# Substitutions in a nanobody against a Parcubacteria endonuclease

Target, an endonuclease from the Parcubacteria group (possibly one domain of it): MDSIYLLISETGDKTYIGFTNDIRERIKKHKDQHVKSTKYFGKFRCFIIENIDNIREARIREKYWKSCVGRKKLKYLFNHGPIV

Starting nanobody, numbered sequentially like the target: QVQLVESGGGLVQAGGSLRLSCAVSGRTFGIYVMGWFRQAPGKEREFVAGINLILGSTYVADSAKGRFTISRDNAKNSVYLQMDSLKPEDTALYYCAAMRGFPEDGLPREGTYDYWGQGTQVTVSS

The predicted pose of the binder on its target:
């Protein structure tokens, strides 16, 4: 199972979209500042955007959520309703 | 808006058991951490137990360790606090709380919870 996730800095001004097959291990890397893109986020919260069992579909969804269109949709859903 | 509704409180004799329930409804996107807090009259609210719904990890405060268990039922959007071996010191108003996302260290802190229920009274008589 692959996860597409969102990190948001505690101040809310920095975001990162990631992809992993082990969310617990990946979050530890972010916490330990072993991920260049998020090294200077400080404290953050993590949100699971999707869990996907098919690797081909997971890569398509990853590309979507990392796109400009995907990021705008994510911001809208944060402000207006639930995603499961 | 997110609504938290606690139930299952009541009067019980020392050594007895209760099971508290917390039902979550409304705009539940990103509610991944839930916890139980309690407040006795004249005391500060204190953490009792928490669960990370994504990682599955749980934490129980030292005062309740070995006696209380937090669990979940995703089908009912509910979290439970099983309280065994109850003591008069456990008498308090018990609150359910929820947090969007989960923190980097996974540690439950009162200040990080975004939503709170009204509470359910637990009274333990000797």
């Amino acid at each position: 199972m692959d996860s597409i996730y969102l990190l948001i800095s505690e101040t809310g001004d920095k975001t990162y979209i990631g992809f992993t097959n082990d969310i617990r291990e990946r979050i530890k890397k972010h916490k330990d500042q072993h991920v260049k893109s998020t090294k200077y986020f400080g404290k953050f919260r993590c949100f699971i955007i999707e869990n996907i069992d098919n690797i081909r579909e997971a890569r398509i969804r990853e590309k979507y959520w990392k796109s400009c269109v995907g990021r705008k949709k994510l911001k809208y859903l944060f402000n207006h309703g639930p995603i499961v | 808006q997110v609504q938290l509704v606690e139930s299952g409180g009541g009067l019980v004799q020392a050594g007895g058991s209760l099971r508290l329930s917390c039902a979550v409804s409304g705009r539940t996107f990103g509610i991944y951490v839930m916890g139980w807090f309690r407040q006795a009259p004249g005391k500060e609210r204190e953490f009792v137990a928490g669960i990370n719904l994504i990682l599955g990890s749980t934490y129980v405060a030292d005062s309740a360790k070995g006696r209380f268990t937090i669990s979940r039922d995703n089908a009912k959007n509910s979290v439970y606090l099983q309280m065994d071996s109850l003591k008069p010191e456990d008498t308090a108003l018990y609150y359910c709380a929820a947090m969007r996302g989960f923190p980097e260290d996974g540690l439950p802190r009162e200040g990080t919870y975004d939503y709170w229920g009204q509470g359910t009274q637990v009274t333990v008589s000797s």

Structures and outcomes alike are computed: each verdict comes from how a structure prediction model rates the interface, not from an assay.

## Arg100→Thr/Asp114→Glu

Both residues sit in CDR3 of the nanobody. The model found no dependable placement for the starting design, so neither could be credited with a contact. Applied to the starting design, the best so far, this pair was predicted to disfavor binding, and the start was kept. The candidate had no reliable placement either, so the contacts offer no reason.

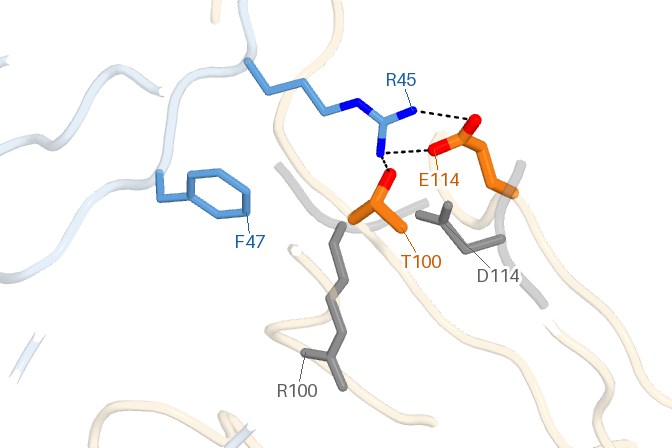
Close-up of Arg100→Thr and Asp114→Glu, with the old side chains gray, the new ones orange and target residues Arg45 and Phe47 blue. Dashes in these pictures mark polar contacts in a single prediction; the description keeps to bonds found in a majority of the models.

## Arg27→Lys/Asp114→Leu

Arg27 lies in CDR1 and Asp114 in CDR3, again with no contacts to assign beforehand. Introducing the two substitutions was predicted to lower binding to the target, and the start stayed in place. No trustworthy pose emerged. Lys27 preserves the positive charge while Leu114 discards a negative one, so the lost charge may have mattered more, though the pair was not separated.

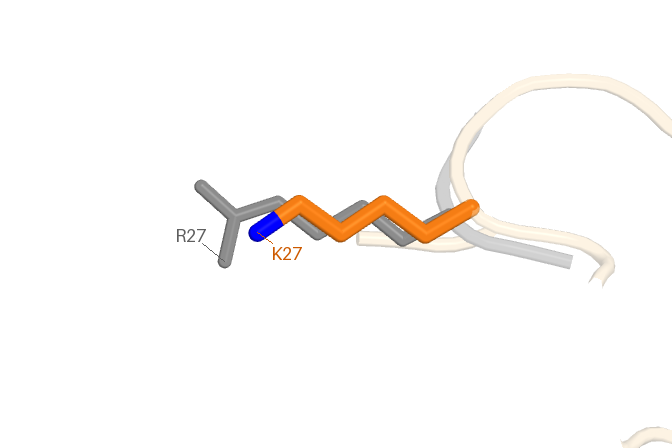
Close-up of Arg27→Lys, with no target residue near enough to be drawn.

## Arg27→Gly/Thr28→Ala/Phe29→Lys

These three neighbors form a stretch of CDR1 whose contacts in the starting design were unknown. Once this variant was considered, binding was expected to decrease relative to the best design so far, which remained the start. With no settled pose, the result can't be traced to any one of the three changes.

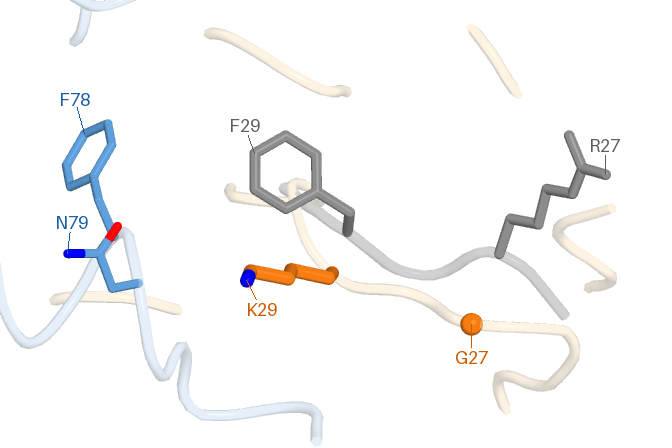
Close-up of Arg27→Gly and Phe29→Lys, with target residues Phe78 and Asn79.

## Leu55→Arg/Asp105→Asn

Leu55 is in CDR2 and Asp105 in CDR3; neither had an assignable partner. For the binder carrying both substitutions, the association with the target was predicted to be disfavored relative to the start, which was retained. The candidate still lacked a dependable pose. Together the changes made the binder more positive, which may suit a target rich in Lys and Arg poorly.

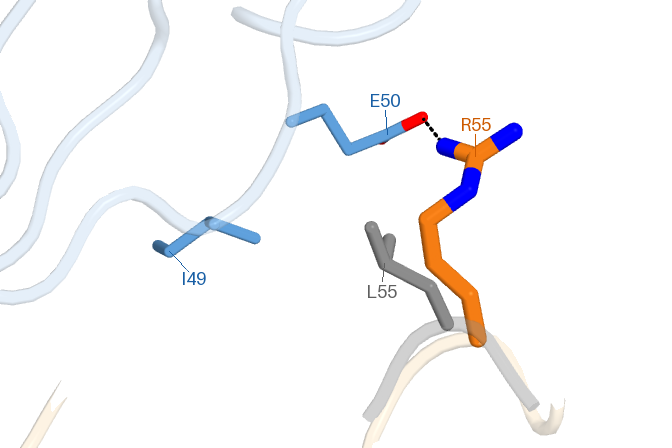
Close-up of Leu55→Arg, with target residues Ile49 and Glu50.

## Gly101→Gln/Glu104→Arg

Both positions are in CDR3, with no known contacts in the start. Applied to the best design so far, the pair was predicted to disfavor binding and was not carried forward. The pose stayed unresolved. Replacing acidic Glu104 with basic Arg again added positive charge, a plausible but unproven cause.

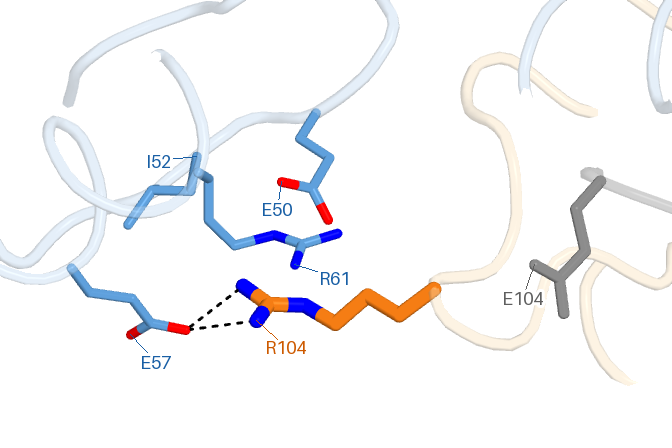
Close-up of Glu104→Arg, with target residues Glu50, Ile52, Glu57 and Arg61.

## Phe29→Val/Leu55→Ile/Asp114→Arg

This candidate changed one residue in each CDR, all without assignable contacts. Introducing the three substitutions was predicted to lower binding to the target, so the start held its place. No reliable pose appeared. Asp114→Arg was the most drastic change, reversing a charge, but its share of the loss is unknown.

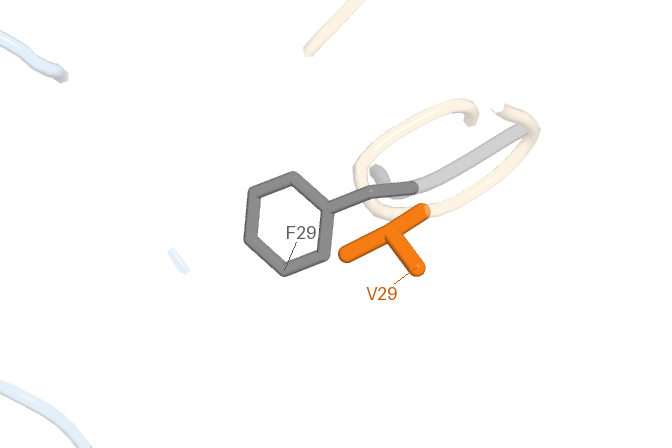
Close-up of Phe29→Val, with no target residue near enough to be drawn.

## Ile54→Val/Glu104→Asp

Ile54 sits in CDR2 and Glu104 in CDR3, and what they touched in the start was unknown. Once this variant was considered, binding was expected to increase relative to the start, and it became the best design so far. Asp104 now lay against the target's Lys43 and Phe44, its backbone hydrogen-bonded to that of Phe44, while Val54 made no lasting contact. Asp has the same charge as Glu but is shorter, which may have suited this close approach; the share owed to Val54 is unclear.

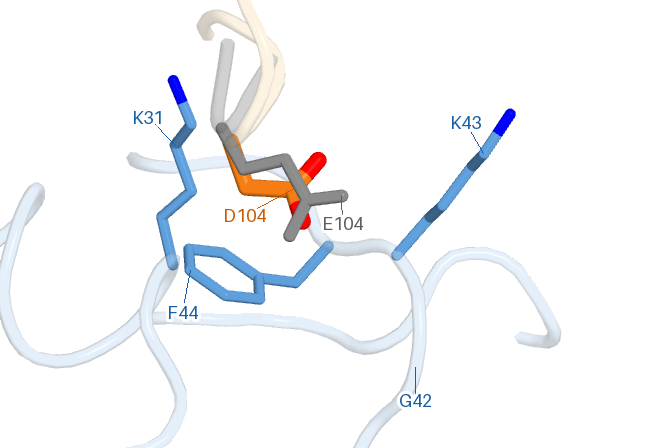
Close-up of Glu104→Asp, with target residues Lys31, Gly42, Lys43 and Phe44.

## Tyr32→His/Pro103→Ser

In this new best design, Tyr32 of CDR1 rested on Phe47 and Ile48, in a strand of the target, and Pro103 of CDR3 only grazed Phe44 and Arg45. For the binder carrying both substitutions, the association was predicted to be strongly favored over the previous best, and the pair was carried forward. His32 kept its contact with Phe47, and its side chain hydrogen-bonded to the backbone of Ile48. Ser103 merely brushed Phe44. The new polar contact is a likely contributor, though Ser103 can't be ruled out.

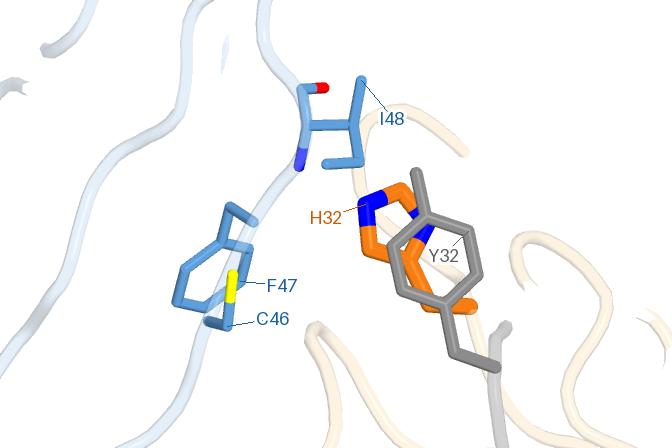
Close-up of Tyr32→His, with target residues Cys46, Phe47 and Ile48.

## His32→Ile/Arg100→Phe/Phe102→Met

His32 made the contacts just described. In CDR3, Arg100 formed a backbone hydrogen bond to Arg45 and lay on Phe47, while Phe102 lay against Cys46 and paired with it backbone to backbone. Applied to the best design so far, the triple substitution was predicted to disfavor binding strongly, and it was dropped. The dependable pose vanished. Ile32 has no side chain group for hydrogen bonding, a probable part of the loss, but three changes came at once.

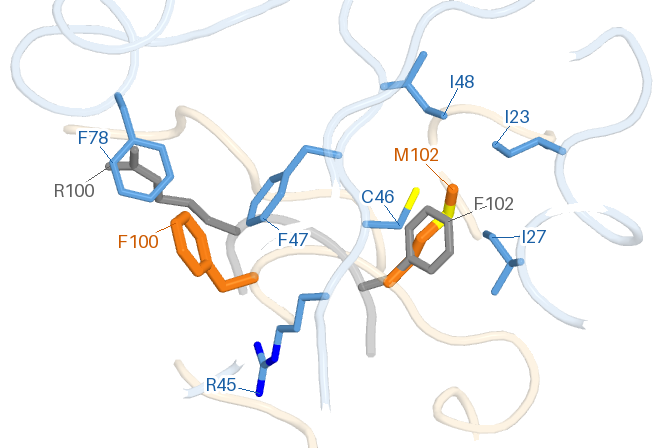
Close-up of Arg100→Phe and Phe102→Met, with target residues including Arg45, Cys46, Phe47 and Ile48.

## Gly26→Ala/Arg27→Ala/Asp104→Glu

Gly26 paired backbone to backbone with Val84 in the target's C-terminal loop. Arg27 covered His80 and Ile83, its side chain hydrogen-bonded to the backbone of His80 and Gly81. Asp104 just grazed Lys31. Introducing the three substitutions was predicted to leave binding essentially intact, and the earlier design was kept. Ala26 lost its contact, Ala27 only skimmed Pro82, and Phe29 and Met99 lost contacts with Leu77 and Arg45. Glu104, however, settled against Lys31; its longer acidic side chain may have offset the losses.

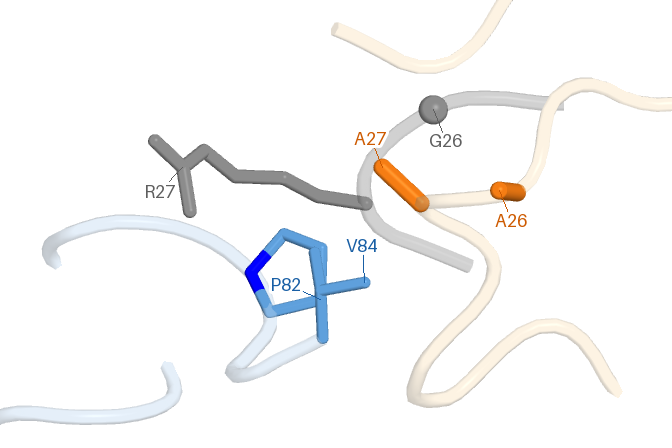
Close-up of Gly26→Ala and Arg27→Ala, with target residues Pro82 and Val84.

## Ser57→Gly/Ser103→Val/Thr112→Asn

Ser57 of CDR2 skimmed Arg24 and Ser103 skimmed Phe44, while Thr112 of CDR3 made a backbone hydrogen bond to Arg45. Once this variant was considered, binding was expected to increase relative to the best design so far, and it took over that role. Gly57 touched nothing, Val103 grazed Phe44 and Arg45, and Asn112 kept the backbone bond. Nearby, Leu55 gained contact with Ile23 and Ile48, and Gly56 a backbone hydrogen bond to Arg24, while Met99 let go of Arg45. Removing the side chain at 57 may have given its neighbors room, but no single change was isolated.

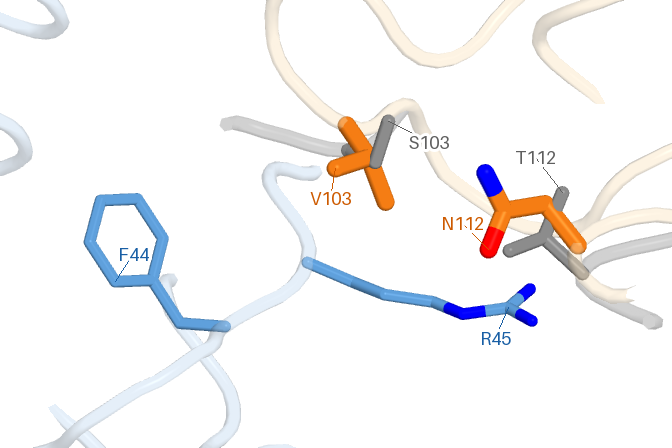
Close-up of Ser103→Val and Thr112→Asn, with target residues Phe44 and Arg45.

## Gly26→Ile/Phe29→Gly

Gly26 still paired with the backbone of Val84, and Phe29 of CDR1 lay on Leu77 and Phe78, in a helix of the target. For the binder carrying these substitutions, the association was predicted to be disfavored relative to the best design so far, which stood. The pose shifted: Ile26 made no lasting contact, Gly29 only grazed Pro82, and Arg27 lost its hold on His80, Gly81 and Ile83. Loss of the greasy aromatic ring at 29 is a reasonable suspect.

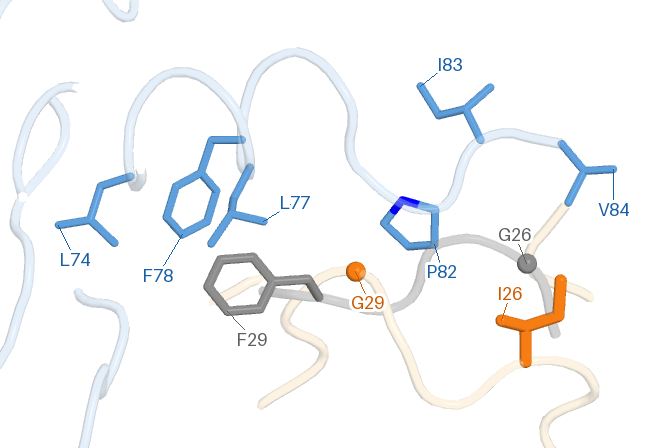
Close-up of Gly26→Ile and Phe29→Gly, with target residues including Leu77, Phe78 and Val84.

## Phe29→Arg/His32→Tyr

Phe29 covered Leu77 and Phe78; His32 rested on Phe47 and hydrogen-bonded to the backbone of Ile48. Applied to the best design so far, the pair was predicted to disfavor binding strongly, and it was set aside. Tyr32 reproduced both contacts of His32, but Arg29 only skimmed Pro82, Ile83 and Val84. The pose moved, costing contacts from Gly26, Arg27 and Val54. A charged side chain is a poor substitute for Phe on a greasy surface, which points toward position 29 without proving it.

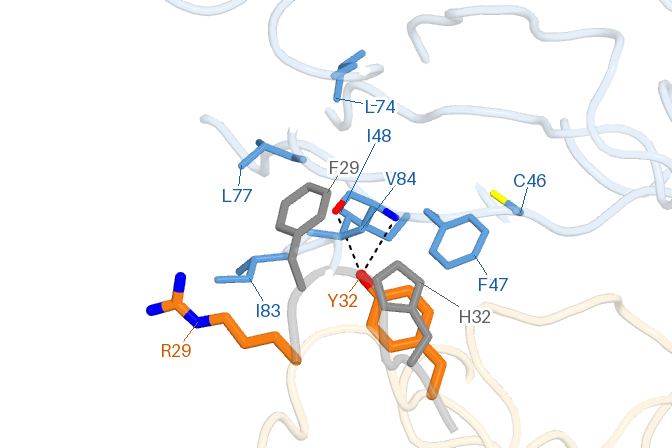
Close-up of Phe29→Arg and His32→Tyr, with target residues including Phe47, Ile48, Leu77 and Val84.

## Gly26→Trp/Arg100→Tyr/Val103→Lys

Gly26 held its backbone pairing with Val84, Arg100 its backbone bond to Arg45 and contact with Phe47, and Val103 a light touch on Phe44 and Arg45. Introducing the three substitutions was predicted to lower binding to the target by a wide margin, so the best design was unchanged. Tyr100 preserved the contacts of Arg100. Trp26 touched nothing steadily, Arg27 lost Gly81 and Ile83, and Lys103 lay against Arg45. Repulsion between those two positive charges probably hurt, alongside the disturbance in CDR1.

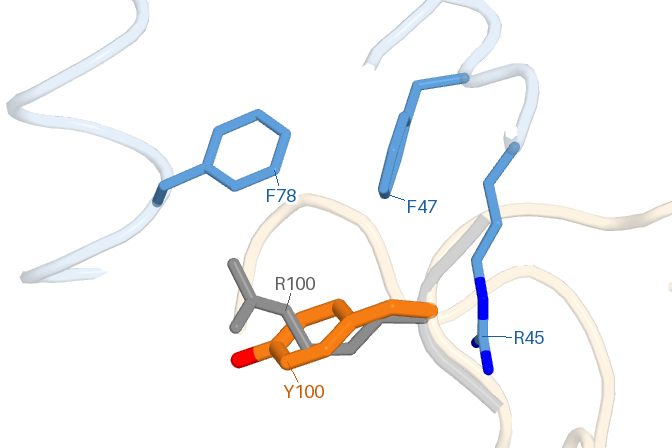
Close-up of Arg100→Tyr, with target residues Arg45, Phe47 and Phe78.

## Gly30→Ala/Asp114→Asn

Gly30 of CDR1 grazed Phe47 and Phe78, whereas Asp114 formed a salt bridge with Arg45. Once this variant was considered, binding was expected to decrease greatly relative to the best design so far, which was retained. Ala30 still made only light contact, now with Phe47 and Ile48, but Asn114 lost its partner. Asn carries no charge and can't form the salt bridge, the likelier explanation.

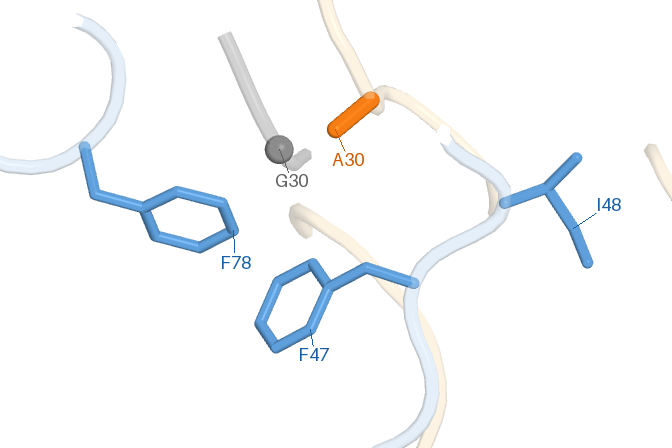
Close-up of Gly30→Ala, with target residues Phe47, Ile48 and Phe78.

## Gly30→Ser/Phe102→Tyr

Gly30 made its light contacts, while Phe102 nestled against Ile27, Cys46 and Ile48 and paired with the backbone of Cys46. For the binder carrying both substitutions, the association was predicted to be disfavored relative to the best design so far, which remained. Ser30 rested more firmly on Phe47 and Phe78, and His32 and Val103 gained contacts with Ile48 and Arg45. Tyr102, however, kept only the backbone pairing, and Asp105 lost a salt bridge with Lys31. The added hydroxyl may fit poorly among greasy side chains.

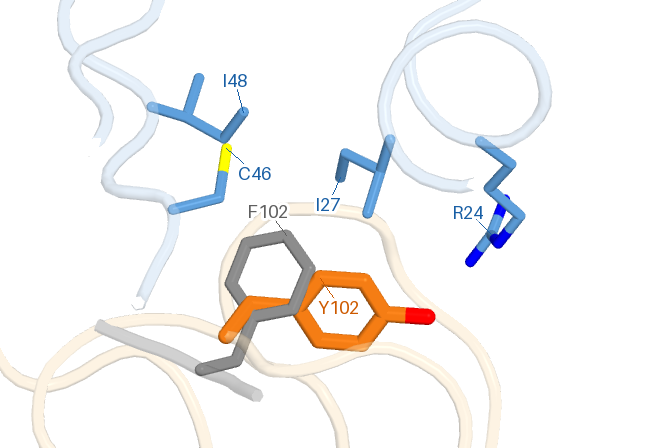
Close-up of Phe102→Tyr, with target residues Arg24, Ile27, Cys46 and Ile48.

## Leu55→Met/Asp114→Gly

Leu55 lay against Ile23, Arg24 and Ile48 and made a backbone hydrogen bond to Arg24; Asp114 bridged to Arg45. Applied to the best design so far, the pair was predicted to disfavor binding strongly and was not kept. Met55 retained the backbone bond but touched only Arg24, and Gly114 touched nothing. The pose shifted, with losses at Gly26, Arg27 and Gly56 outweighing new contacts from Phe29 and His32. Removing the acidic side chain again eliminated the salt bridge, a probable cause, though Met55 may have contributed.

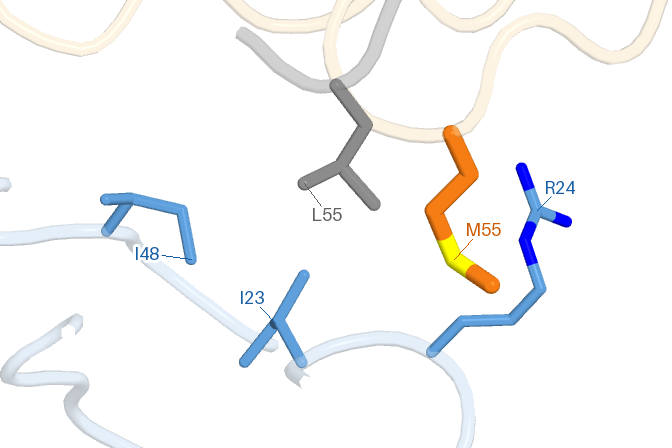
Close-up of Leu55→Met, with target residues Ile23, Arg24 and Ile48.

## Arg27→Gly/Thr28→Ser/Val54→Tyr

Arg27 covered His80 and Ile83 and its side chain hydrogen-bonded to the backbone of Gly81. Thr28 skimmed Pro82 and Val84, and Val54 sat on Ile48. Introducing the three substitutions was predicted to lower binding to the target greatly, and the best design stayed as it was. Gly27 and Ser28 only brushed Pro82, Gly26 lost Val84, and Tyr54 stayed on Ile48, which His32 now also touched. Gly27 has no side chain with which to replace Arg27's contacts, though the much bulkier Tyr54 may also have cost something.

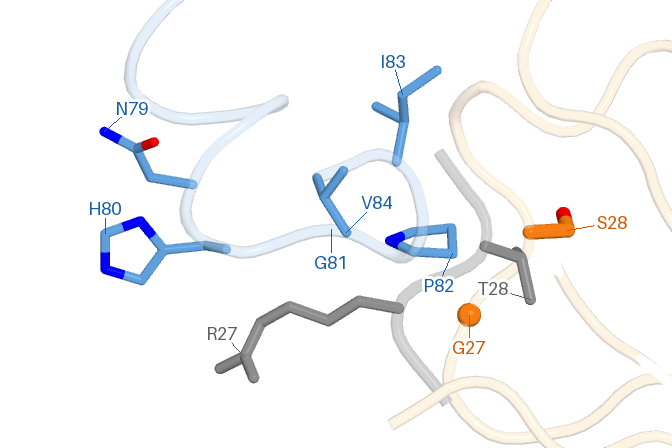
Close-up of Arg27→Gly and Thr28→Ser, with target residues including His80, Gly81, Pro82 and Ile83.

## Gly26→Tyr/Leu55→Trp/Phe102→Ile

Gly26, Leu55 and Phe102 held the contacts already described with Val84, the Ile23/Arg24/Ile48 patch and the Ile27/Cys46/Ile48 patch. Once this variant was considered, binding was expected to decrease relative to the best design so far, which again stood. Tyr26 moved onto Pro82, and Arg27 lost all its contacts. Trp55 reached Ile23, Arg24 and Ile27 but gave up its backbone bond. Ile102 kept only the backbone pairing, although Val103 gained Arg45. Ile is greasy but lacks the breadth of Phe's ring, which may explain the lost packing at 102.

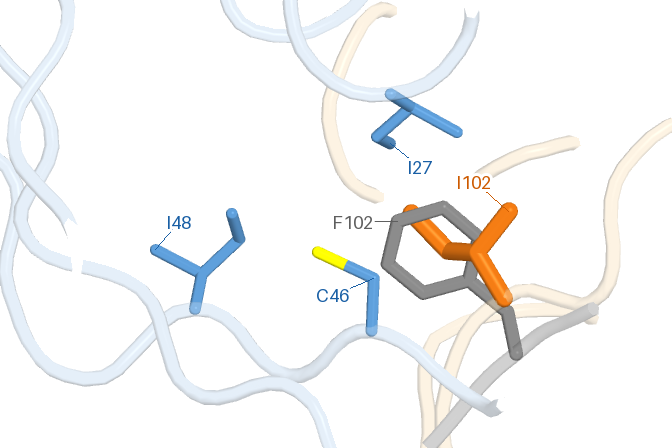
Close-up of Phe102→Ile, with target residues Ile27, Cys46 and Ile48.

## The best design overall

The best design was the Ser57→Gly/Ser103→Val/Thr112→Asn candidate, which also carried Tyr32→His, Ile54→Val and Glu104→Asp. It was predicted to bind far better than the start, with a confidently modelled interface.

Final nanobody: QVQLVESGGGLVQAGGSLRLSCAVSGRTFGIHVMGWFRQAPGKEREFVAGINLVLGGTYVADSAKGRFTISRDNAKNSVYLQMDSLKPEDTALYYCAAMRGFVDDGLPREGNYDYWGQGTQVTVSS

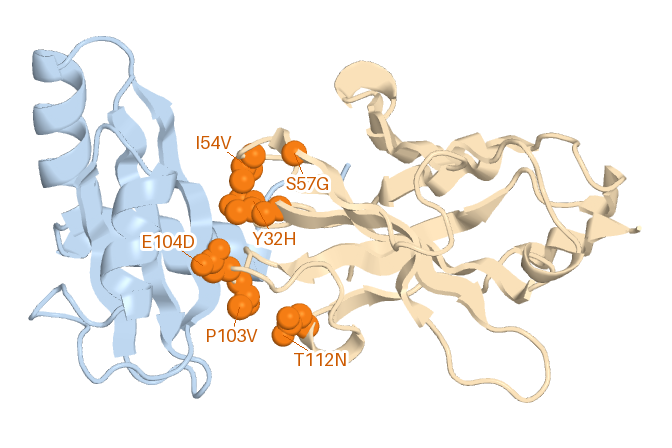
The whole final complex, with the target pale blue, the binder pale orange and the side chains that differ from the start shown as orange spheres.

## What this target wants from a binder

The predictions favor a greasy core flanked by acidic side chains. Phe102 fills the patch formed by Ile27, Cys46 and Ile48; Met, Tyr and Ile all did worse there, always alongside other changes. Leu55 suits Ile23 and Ile48, and neither Met nor Trp reproduced its full set of contacts. Phe29 belongs on Leu77 and Phe78, where Gly and Arg lost the packing.

Around that core, the target's positive charges favor acidic partners. Asp114 pairs with Arg45, and both Asn and Gly lost that bridge in candidates predicted to be much weaker. Asp104 and Asp105 face Lys31; at 104, Glu also looked tolerable. Added positive charge nearby is best avoided, as Lys103 beside Arg45 suggests.

In CDR1, His32 offers both packing on Phe47 and a side chain hydrogen bond to the backbone of Ile48. Tyr could make the same contacts, so its disadvantage is less certain. Gly26 and Arg27 grip the C-terminal loop, and bulky residues at 26 coincided with a weakened grip. Yet replacing both with Ala, together with Asp104→Glu, was predicted to be neutral, so this region seems helpful rather than strictly essential. Small residues at 54 and 57 accompany the best predicted packing in CDR2, though neither was tested alone.